The target is an MbtH-like domain-containing protein from Gemmatimonadota, possibly just one domain of it: MSREANIGFQAKSPSGDEGYVIMLFPPDADGTVRYREWPCDQDPELPGHDRQARADELVRRVEEWRRAGWKFTESPIRITHWLTEGR

The starting design is a 92-residue minibinder: SEEEEKQERENDYRLDAMKFQYEINQAKGNLKAQEKLLLKFGKLIGVPKEEVKKEIEKLKSGEISADEAVQKIANIILKSFGIETIELPVFQ

Predicted complex (target, then binder):
């Protein structure tokens, strides 16, 4: 998957009490990653939140979810590779 | 630009589809709740109610899963804008 393609995924805690729908956009010229985040306690008709972070911060967040046993609709390994190398 | 606008529309529809897919999976085992979510999804993204109902009938009969219903409804609107159809991954 090229860095020019967006990557979207869902992540849900093992209990199902917490979850997110996330869409990552390719990094900006300054190296920040813009993304949209919909937390599961929000009405699905609402657009979610526009956020940004450094790629390594997002990698840590995904890896913390993976270690905590969260379920994903996209491989967390693929997500972290996309964030750091774009392939 | 036209390319940027098309990409933004695709992104919006993909996000909406994933949000409703999340909610519909939370409603597993409750066909009435899933039906209401699918109708709400179709209304949100602009798919005619009749087209949504066709997919709901398939869901009720067991022909398709709830995830497949979301996928099919999203692809109706994407195809109307000439956007390549998408496949939504599912939870395991």

The site is a set of target strands and their neighbouring loops. The binder's first helix lies across target Val21, Met23 and Trp38, with polar contacts to Gln10, Lys12 and Arg36. Its second helix reaches target Glu45, and its C-terminal tail rests by target Lys71, Phe72 and Thr73.

All structures and binding outcomes here are computer predictions, not measurements. Each step mutates the baseline, meaning the best binder so far, and is compared with it.

The short version for p.Leu15Phe: likely better binding. In the binder's first helix, Leu15 rests only against target Arg36. Phenylalanine keeps that contact and adds Val21, Ile22, Met23, Glu37 and Trp38, suggesting that the broad ring covers a largely nonpolar patch that leucine cannot span. This variant becomes the baseline.

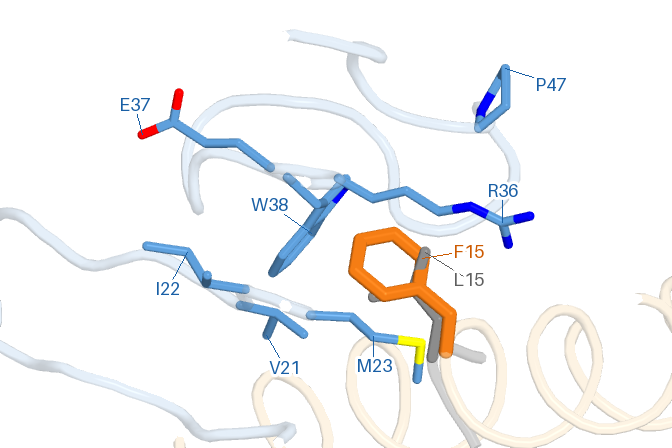
The p.Leu15Phe site, with the old side chain gray, the new one orange and target residues, including Val21, Met23 and Trp38, blue. Each close-up shows one of several predicted models, with close polar atoms joined by dashes; some don't hold up in repeat predictions, and the text doesn't count them.

For the complex, p.Met18Leu is predicted to be affinity-neutral. Both side chains sit against target Gly8 and Val21, so either hydrophobic residue seems adequate. Hydrogen bonds appear from the binder's backbone at Leu18 to target Gln10 and at Gln92 to target Phe72, without evident benefit. The baseline keeps methionine.

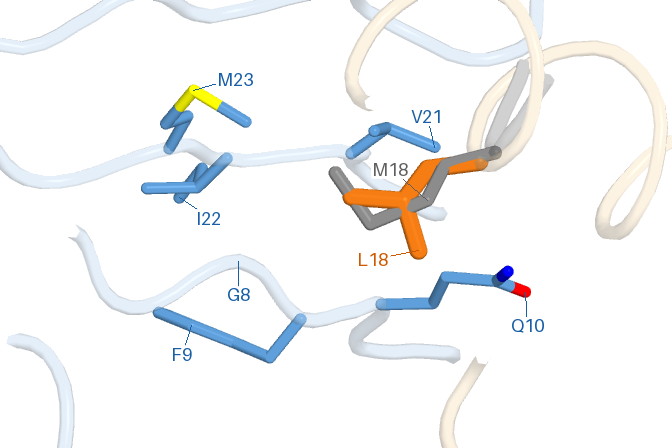
Binder p.Met18Leu beside target Gly8, Gln10 and Val21.

In this binder, p.Phe91Asn sharply reduces predicted binding. The tail's Phe91 nestles among target Gln10, Lys12, Lys71, Phe72 and Thr73, whereas the small, polar asparagine finds no lasting partner. The binder also shifts, losing Phe20's contact with target Glu45 and Gln21's hydrogen bond to target Gln10. The ring appears to anchor the tail, and it stays.

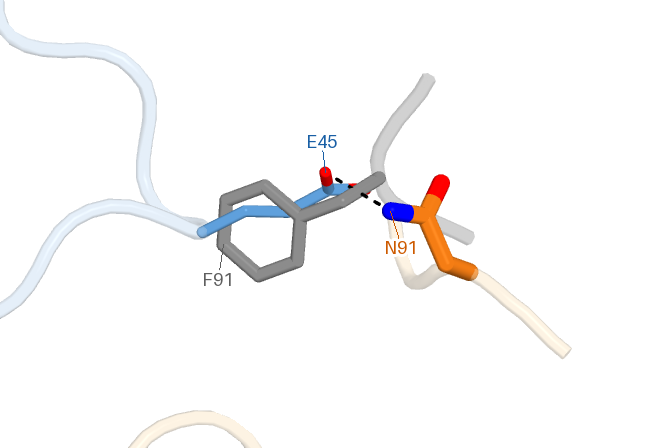
Binder p.Phe91Asn with target Glu45, the old binder overlaid on the new pose.

The short version for p.Glu8Gln + p.Asn11Leu + p.Gln21Ser + p.Tyr22Glu: likely much worse binding. The variant cannot be placed reliably and is dropped. In the baseline, Glu8 grazes target Arg36, Asn11 and Gln21 hydrogen-bond to target Asn6 and Gln10, and Tyr22 covers a patch including target Val21, Trp38 and Cys40. Putting a charge on that patch is a plausible cost, though no mutation is isolated.

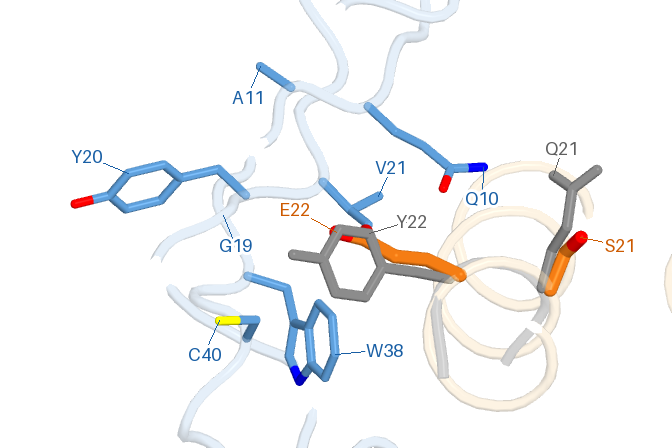
Binder p.Gln21Ser + p.Tyr22Glu on the earlier pose, near target Gln10, Val21 and Trp38.

For the binder on its target, p.Glu10Arg is modelled as an affinity-enhancing change. It reverses a charge in the first helix, but neither residue makes sustained contact with the target, so the contacts do not explain the gain. Arg10 joins the baseline.

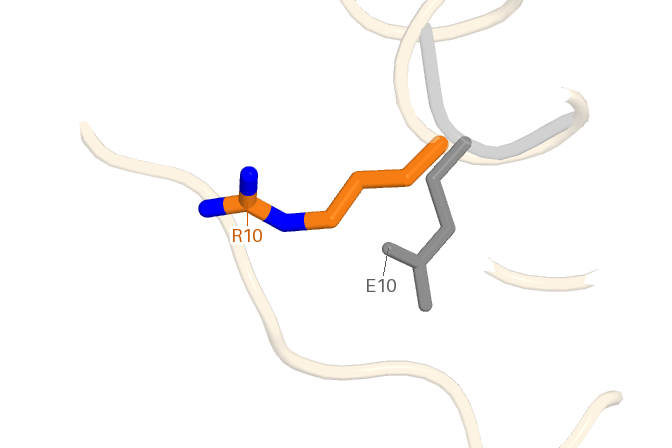
Binder p.Glu10Arg, with no target residue near enough to draw.

In this binder, p.Arg14His + p.Lys19Asp + p.Leu44Tyr + p.Val90Asn greatly reduces expected binding. No dependable arrangement emerges, and the baseline stands. There, Arg14 leans on target Met23, while binder Leu44 and Val90 are peripheral. Lys19 lies along target Val21 and Trp38 and hydrogen-bonds to the backbone of Pro44 and Leu46. Aspartate has neither lysine's reach nor its donor group, which may contribute to the loss.

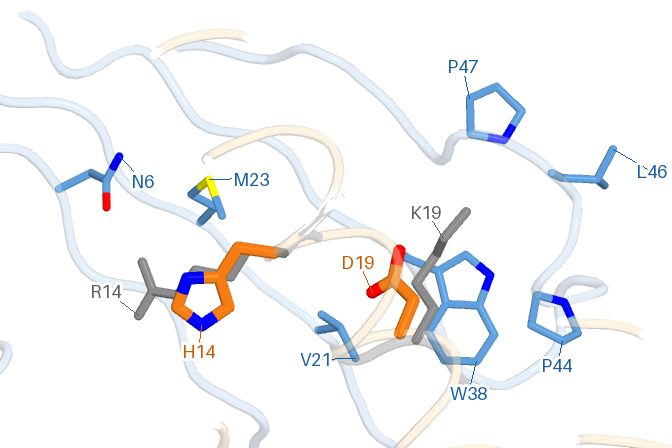
Binder p.Arg14His + p.Lys19Asp on the earlier pose, near target Met23, Trp38 and Pro44.

The short version for p.Met18Leu, now alongside binder Arg10: likely no change. Leucine again preserves the contacts with target Gly8 and Val21 and adds a hydrogen bond from its backbone to target Gln10. Met18 stays.

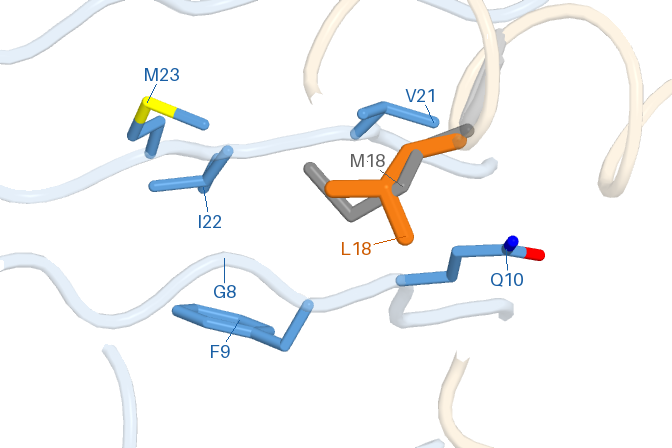
Binder p.Met18Leu with target Gly8, Phe9, Gln10 and Val21.

For the complex, p.Arg14Trp + p.Met18Ile + p.Tyr22Glu + p.Phe91Asn is predicted to be strongly affinity-reducing. Its position on the target is uncertain, and it is set aside. The mutations alter residues facing target Met23 and Gly8 and remove two rings that both contact target Gln10 and Lys12. Since p.Phe91Asn is damaging alone, this step says little about the other three.

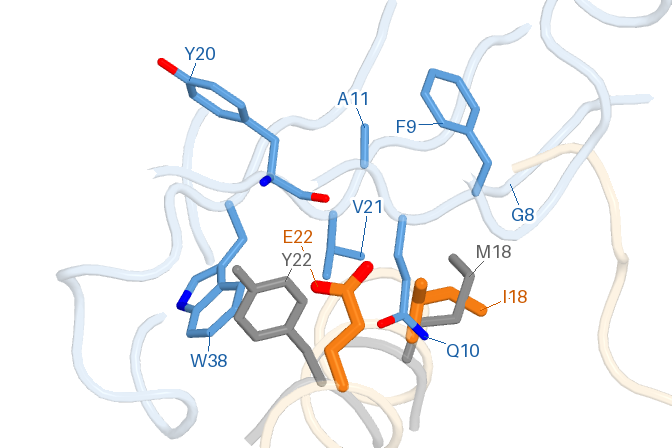
Binder p.Met18Ile + p.Tyr22Glu on the earlier pose, near target Gly8, Val21 and Trp38.

In this binder, p.Val90Gln does not appreciably alter predicted binding. Valine and glutamine both just brush target Phe72 and Thr73, so this tail position seems much less demanding than its neighbour, Phe91. The baseline keeps valine.

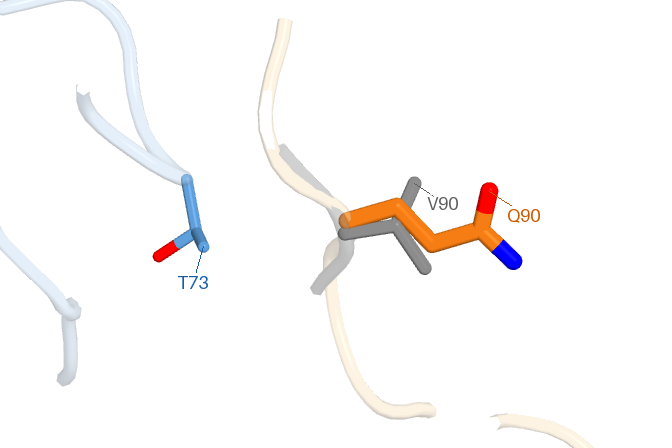
Binder p.Val90Gln beside target Thr73.

The short version for p.Ser61Lys: likely no change in binding. The position is in the binder's third helix, where neither serine nor the longer, charged lysine engages the target. The mutation is not kept.

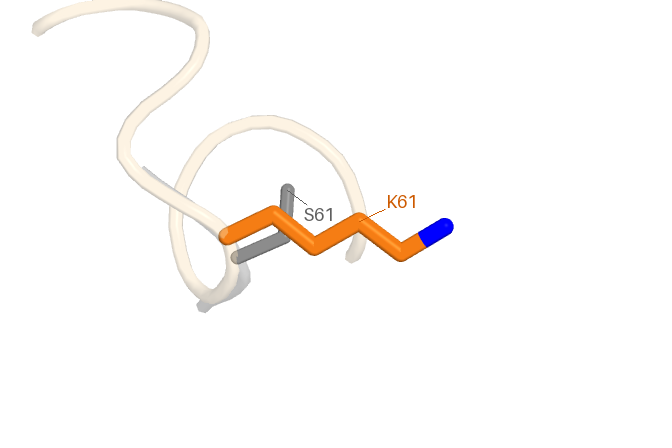
Binder p.Ser61Lys, with no target residue in drawing range.

For the binder on its target, p.Tyr22Trp is computed to be affinity-neutral. Tryptophan retains tyrosine's contacts with target Gln10, Lys12, Gly19, Trp38 and Cys40, losing Val21. The patch apparently accepts a larger aromatic ring without rewarding it, and Tyr22 remains in the baseline.

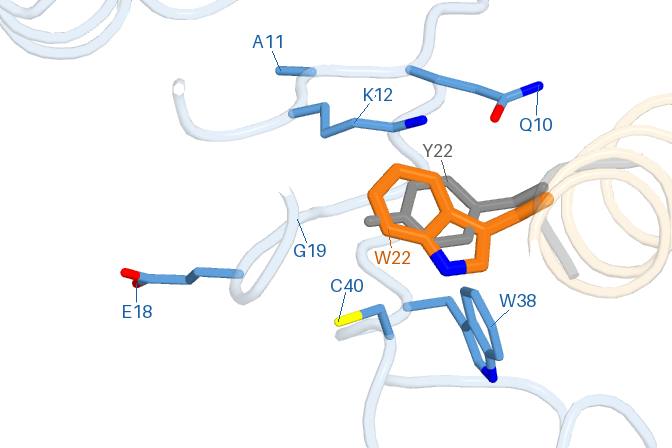
Binder p.Tyr22Trp among target Gln10, Lys12, Trp38 and Cys40.

In this binder, p.Asp12Tyr + p.Phe15Val + p.Lys19Val + p.Phe20Asn severely reduces modelled binding. The variant has no trustworthy placement and is discarded. It gives up the acid that pairs with target Arg36, the amine suited to the backbone of target Pro44 and Leu46, and two rings, one over the strands and one against target Pro44 and Glu45. Any of these losses could matter.

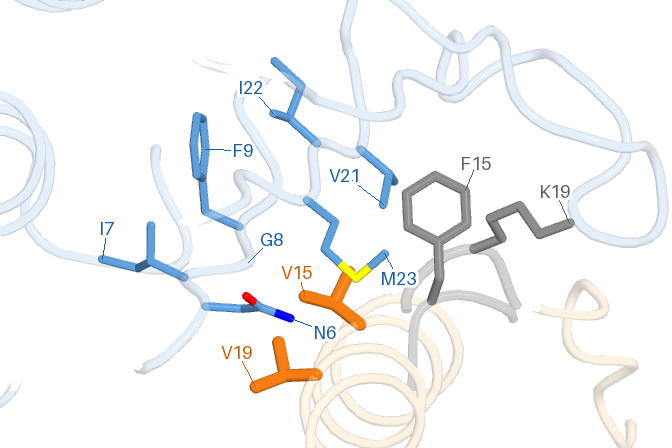
Binder p.Phe15Val + p.Lys19Val with target Gly8, Val21 and Met23.

The short version for p.Gln21Thr: likely no change in binding. The shorter threonine only skims target Gln10, giving up glutamine's hydrogen bond, while binder Met18 gains contact with target Met23. Either the bond contributes little or the new contact offsets it. Gln21 is retained.

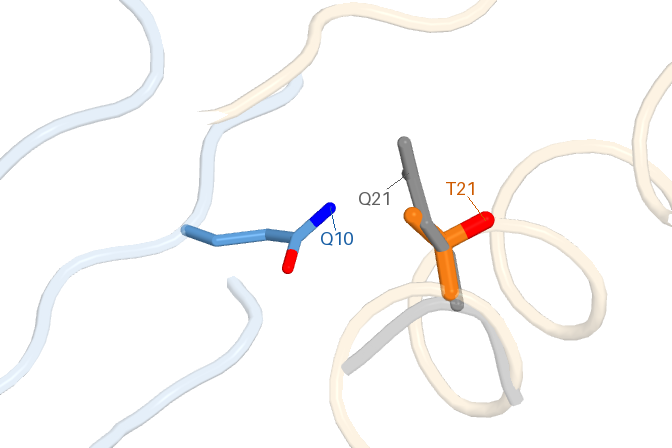
Binder p.Gln21Thr beside target Gln10.

For the complex, p.Phe15Leu + p.Glu23Asp + p.Lys40Arg + p.Phe91Asp is expected to be strongly affinity-reducing. The new contacts cannot be read reliably, and the baseline holds. Binder Glu23 normally meets target Trp38 and Pro44, and Lys40 meets target Glu45, but both mutations conserve charge. Likelier causes are undoing the helpful Phe15 and putting a small acid in the tail's anchor position.

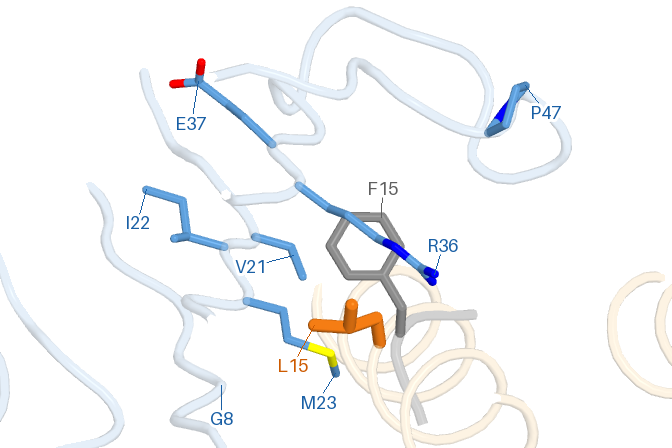
Binder p.Phe15Leu on the earlier pose, near target Val21, Met23 and Arg36.

In this binder, p.Asn11Leu + p.Arg14His + p.Tyr22Phe + p.Lys40Arg boosts predicted binding. Leu11 trades a hydrogen bond to target Asn6 for simple packing and, like His14, stays against target Met23. Phe22 keeps tyrosine's partners and adds a hydrogen bond from its backbone to target Gln10, while binder Met18 gains target Phe9 and Gln10. In the second helix, Arg40 forms salt bridges with target Asp43 and Glu45, where lysine merely rested on Glu45. Arginine's broad charged group plausibly suits this acidic loop, but the credit cannot be divided. All four enter the baseline.

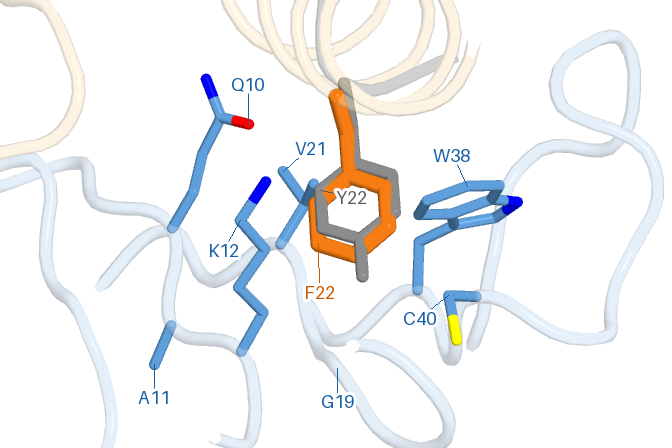
Binder p.Tyr22Phe among target Gln10, Val21, Trp38 and Cys40.

The short version for p.Leu11Tyr + p.Gln21Ser + p.Phe22Arg + p.Arg40Thr: likely far worse binding. No clear docking emerges, and the variant is dropped. Besides altering the partners of target Asn6 and Gln10, it replaces the ring over target Val21 and Trp38 with a charge and removes the positive group facing the acidic loop. Both packing and charge pairing probably suffer.

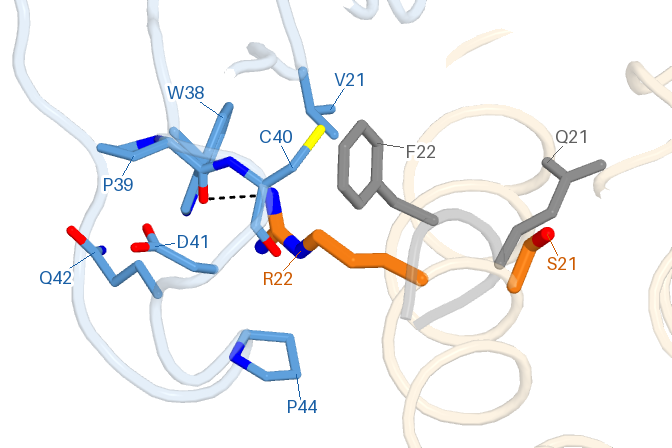
Binder p.Gln21Ser + p.Phe22Arg with target Val21, Trp38 and Cys40.

For the complex, p.Phe20Ser + p.Gln21Asp + p.Phe22His + p.Phe91Lys is predicted to be heavily affinity-reducing. The binder's placement is unresolved, so the baseline continues. Phenylalanines that meet target Pro44, Trp38 and Phe72 all become more polar residues, and the partner of target Gln10 becomes an acid. Lost hydrophobic surface is a reasonable collective explanation.

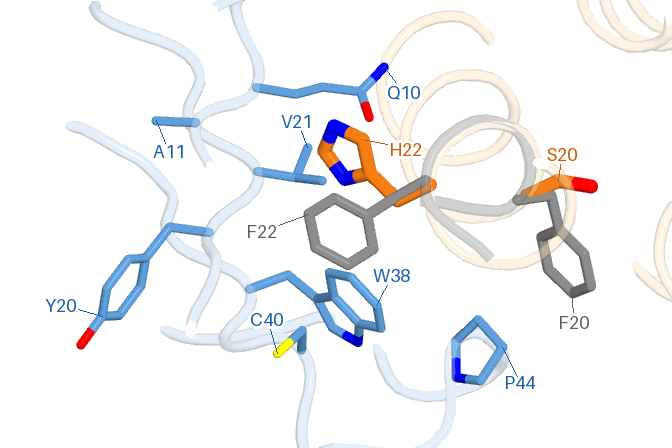
Binder p.Phe20Ser + p.Phe22His on the earlier pose, near target Val21, Trp38 and Pro44.

In this binder, p.Glu23Asp leaves expected binding about the same. The shorter acid still reaches target Trp38 and Pro44, which may be why it is tolerated, although binder Met18 loses its backbone hydrogen bond to target Gln10. Glu23 stays.

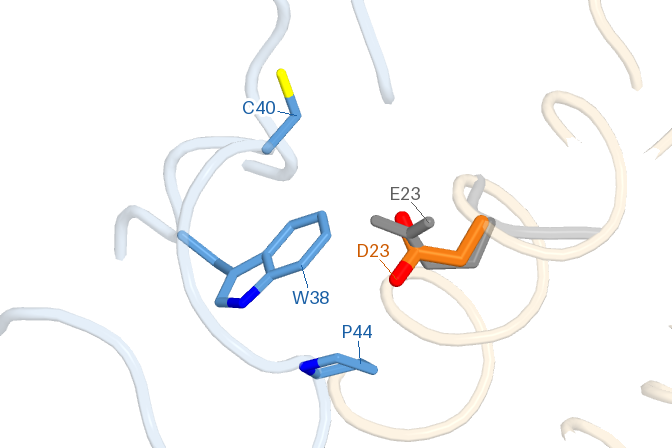
Binder p.Glu23Asp beside target Trp38, Cys40 and Pro44.

The short version for p.Phe91Leu: likely no change in binding. Leucine holds on to target Lys12, Lys71, Phe72 and Thr73. Target Gln10 loses its packing with this position and with binder Met18, along with its hydrogen bond to the backbone of binder Phe22. Set against the asparagine result, this suggests that hydrophobic bulk matters more here than aromaticity. The baseline keeps Phe91.

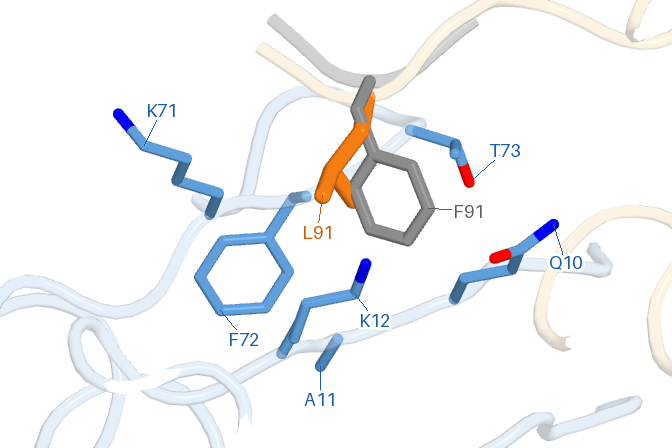
Binder p.Phe91Leu among target Lys12, Lys71, Phe72 and Thr73.

The best design overall carries p.Glu10Arg + p.Asn11Leu + p.Arg14His + p.Leu15Phe + p.Tyr22Phe + p.Lys40Arg. It is predicted to bind far better than the start, with a confidently modelled interface.

Its sequence is: SEEEEKQERRLDYHFDAMKFQFEINQAKGNLKAQEKLLLRFGKLIGVPKEEVKKEIEKLKSGEISADEAVQKIANIILKSFGIETIELPVFQ

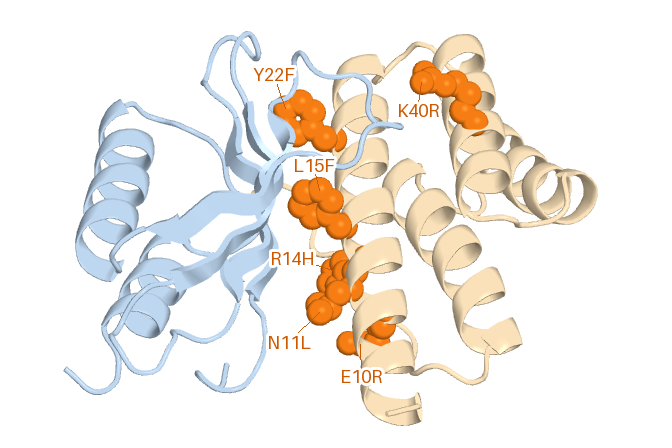
The final complex, with the target pale blue, the binder pale orange and side chains that differ from the start as orange spheres.

Against this target, the predictions favor hydrophobic anchors at binder positions 15, 22 and 91. At 15, phenylalanine outdoes leucine over target Val21, Met23 and Trp38. At 22, tyrosine, tryptophan and phenylalanine all appear workable. At 91, either phenylalanine or leucine holds the tail against the target loop around Phe72.

Around these anchors, the favored design pairs binder Asp12 with target Arg36, binder Lys19 with the backbone of target Pro44 and Leu46, and binder Arg40 with target Asp43 and Glu45, though none is tested alone. Binder Arg10 is favored for reasons the contacts do not reveal, and positions 18, 21, 23, 61 and 90 tolerate the single mutations tried.

The clearest thing to avoid is a small polar residue at binder position 91. The predictions also disfavor combinations that put a charge or histidine at 22, shrink Phe15, or replace Lys19 or Phe20.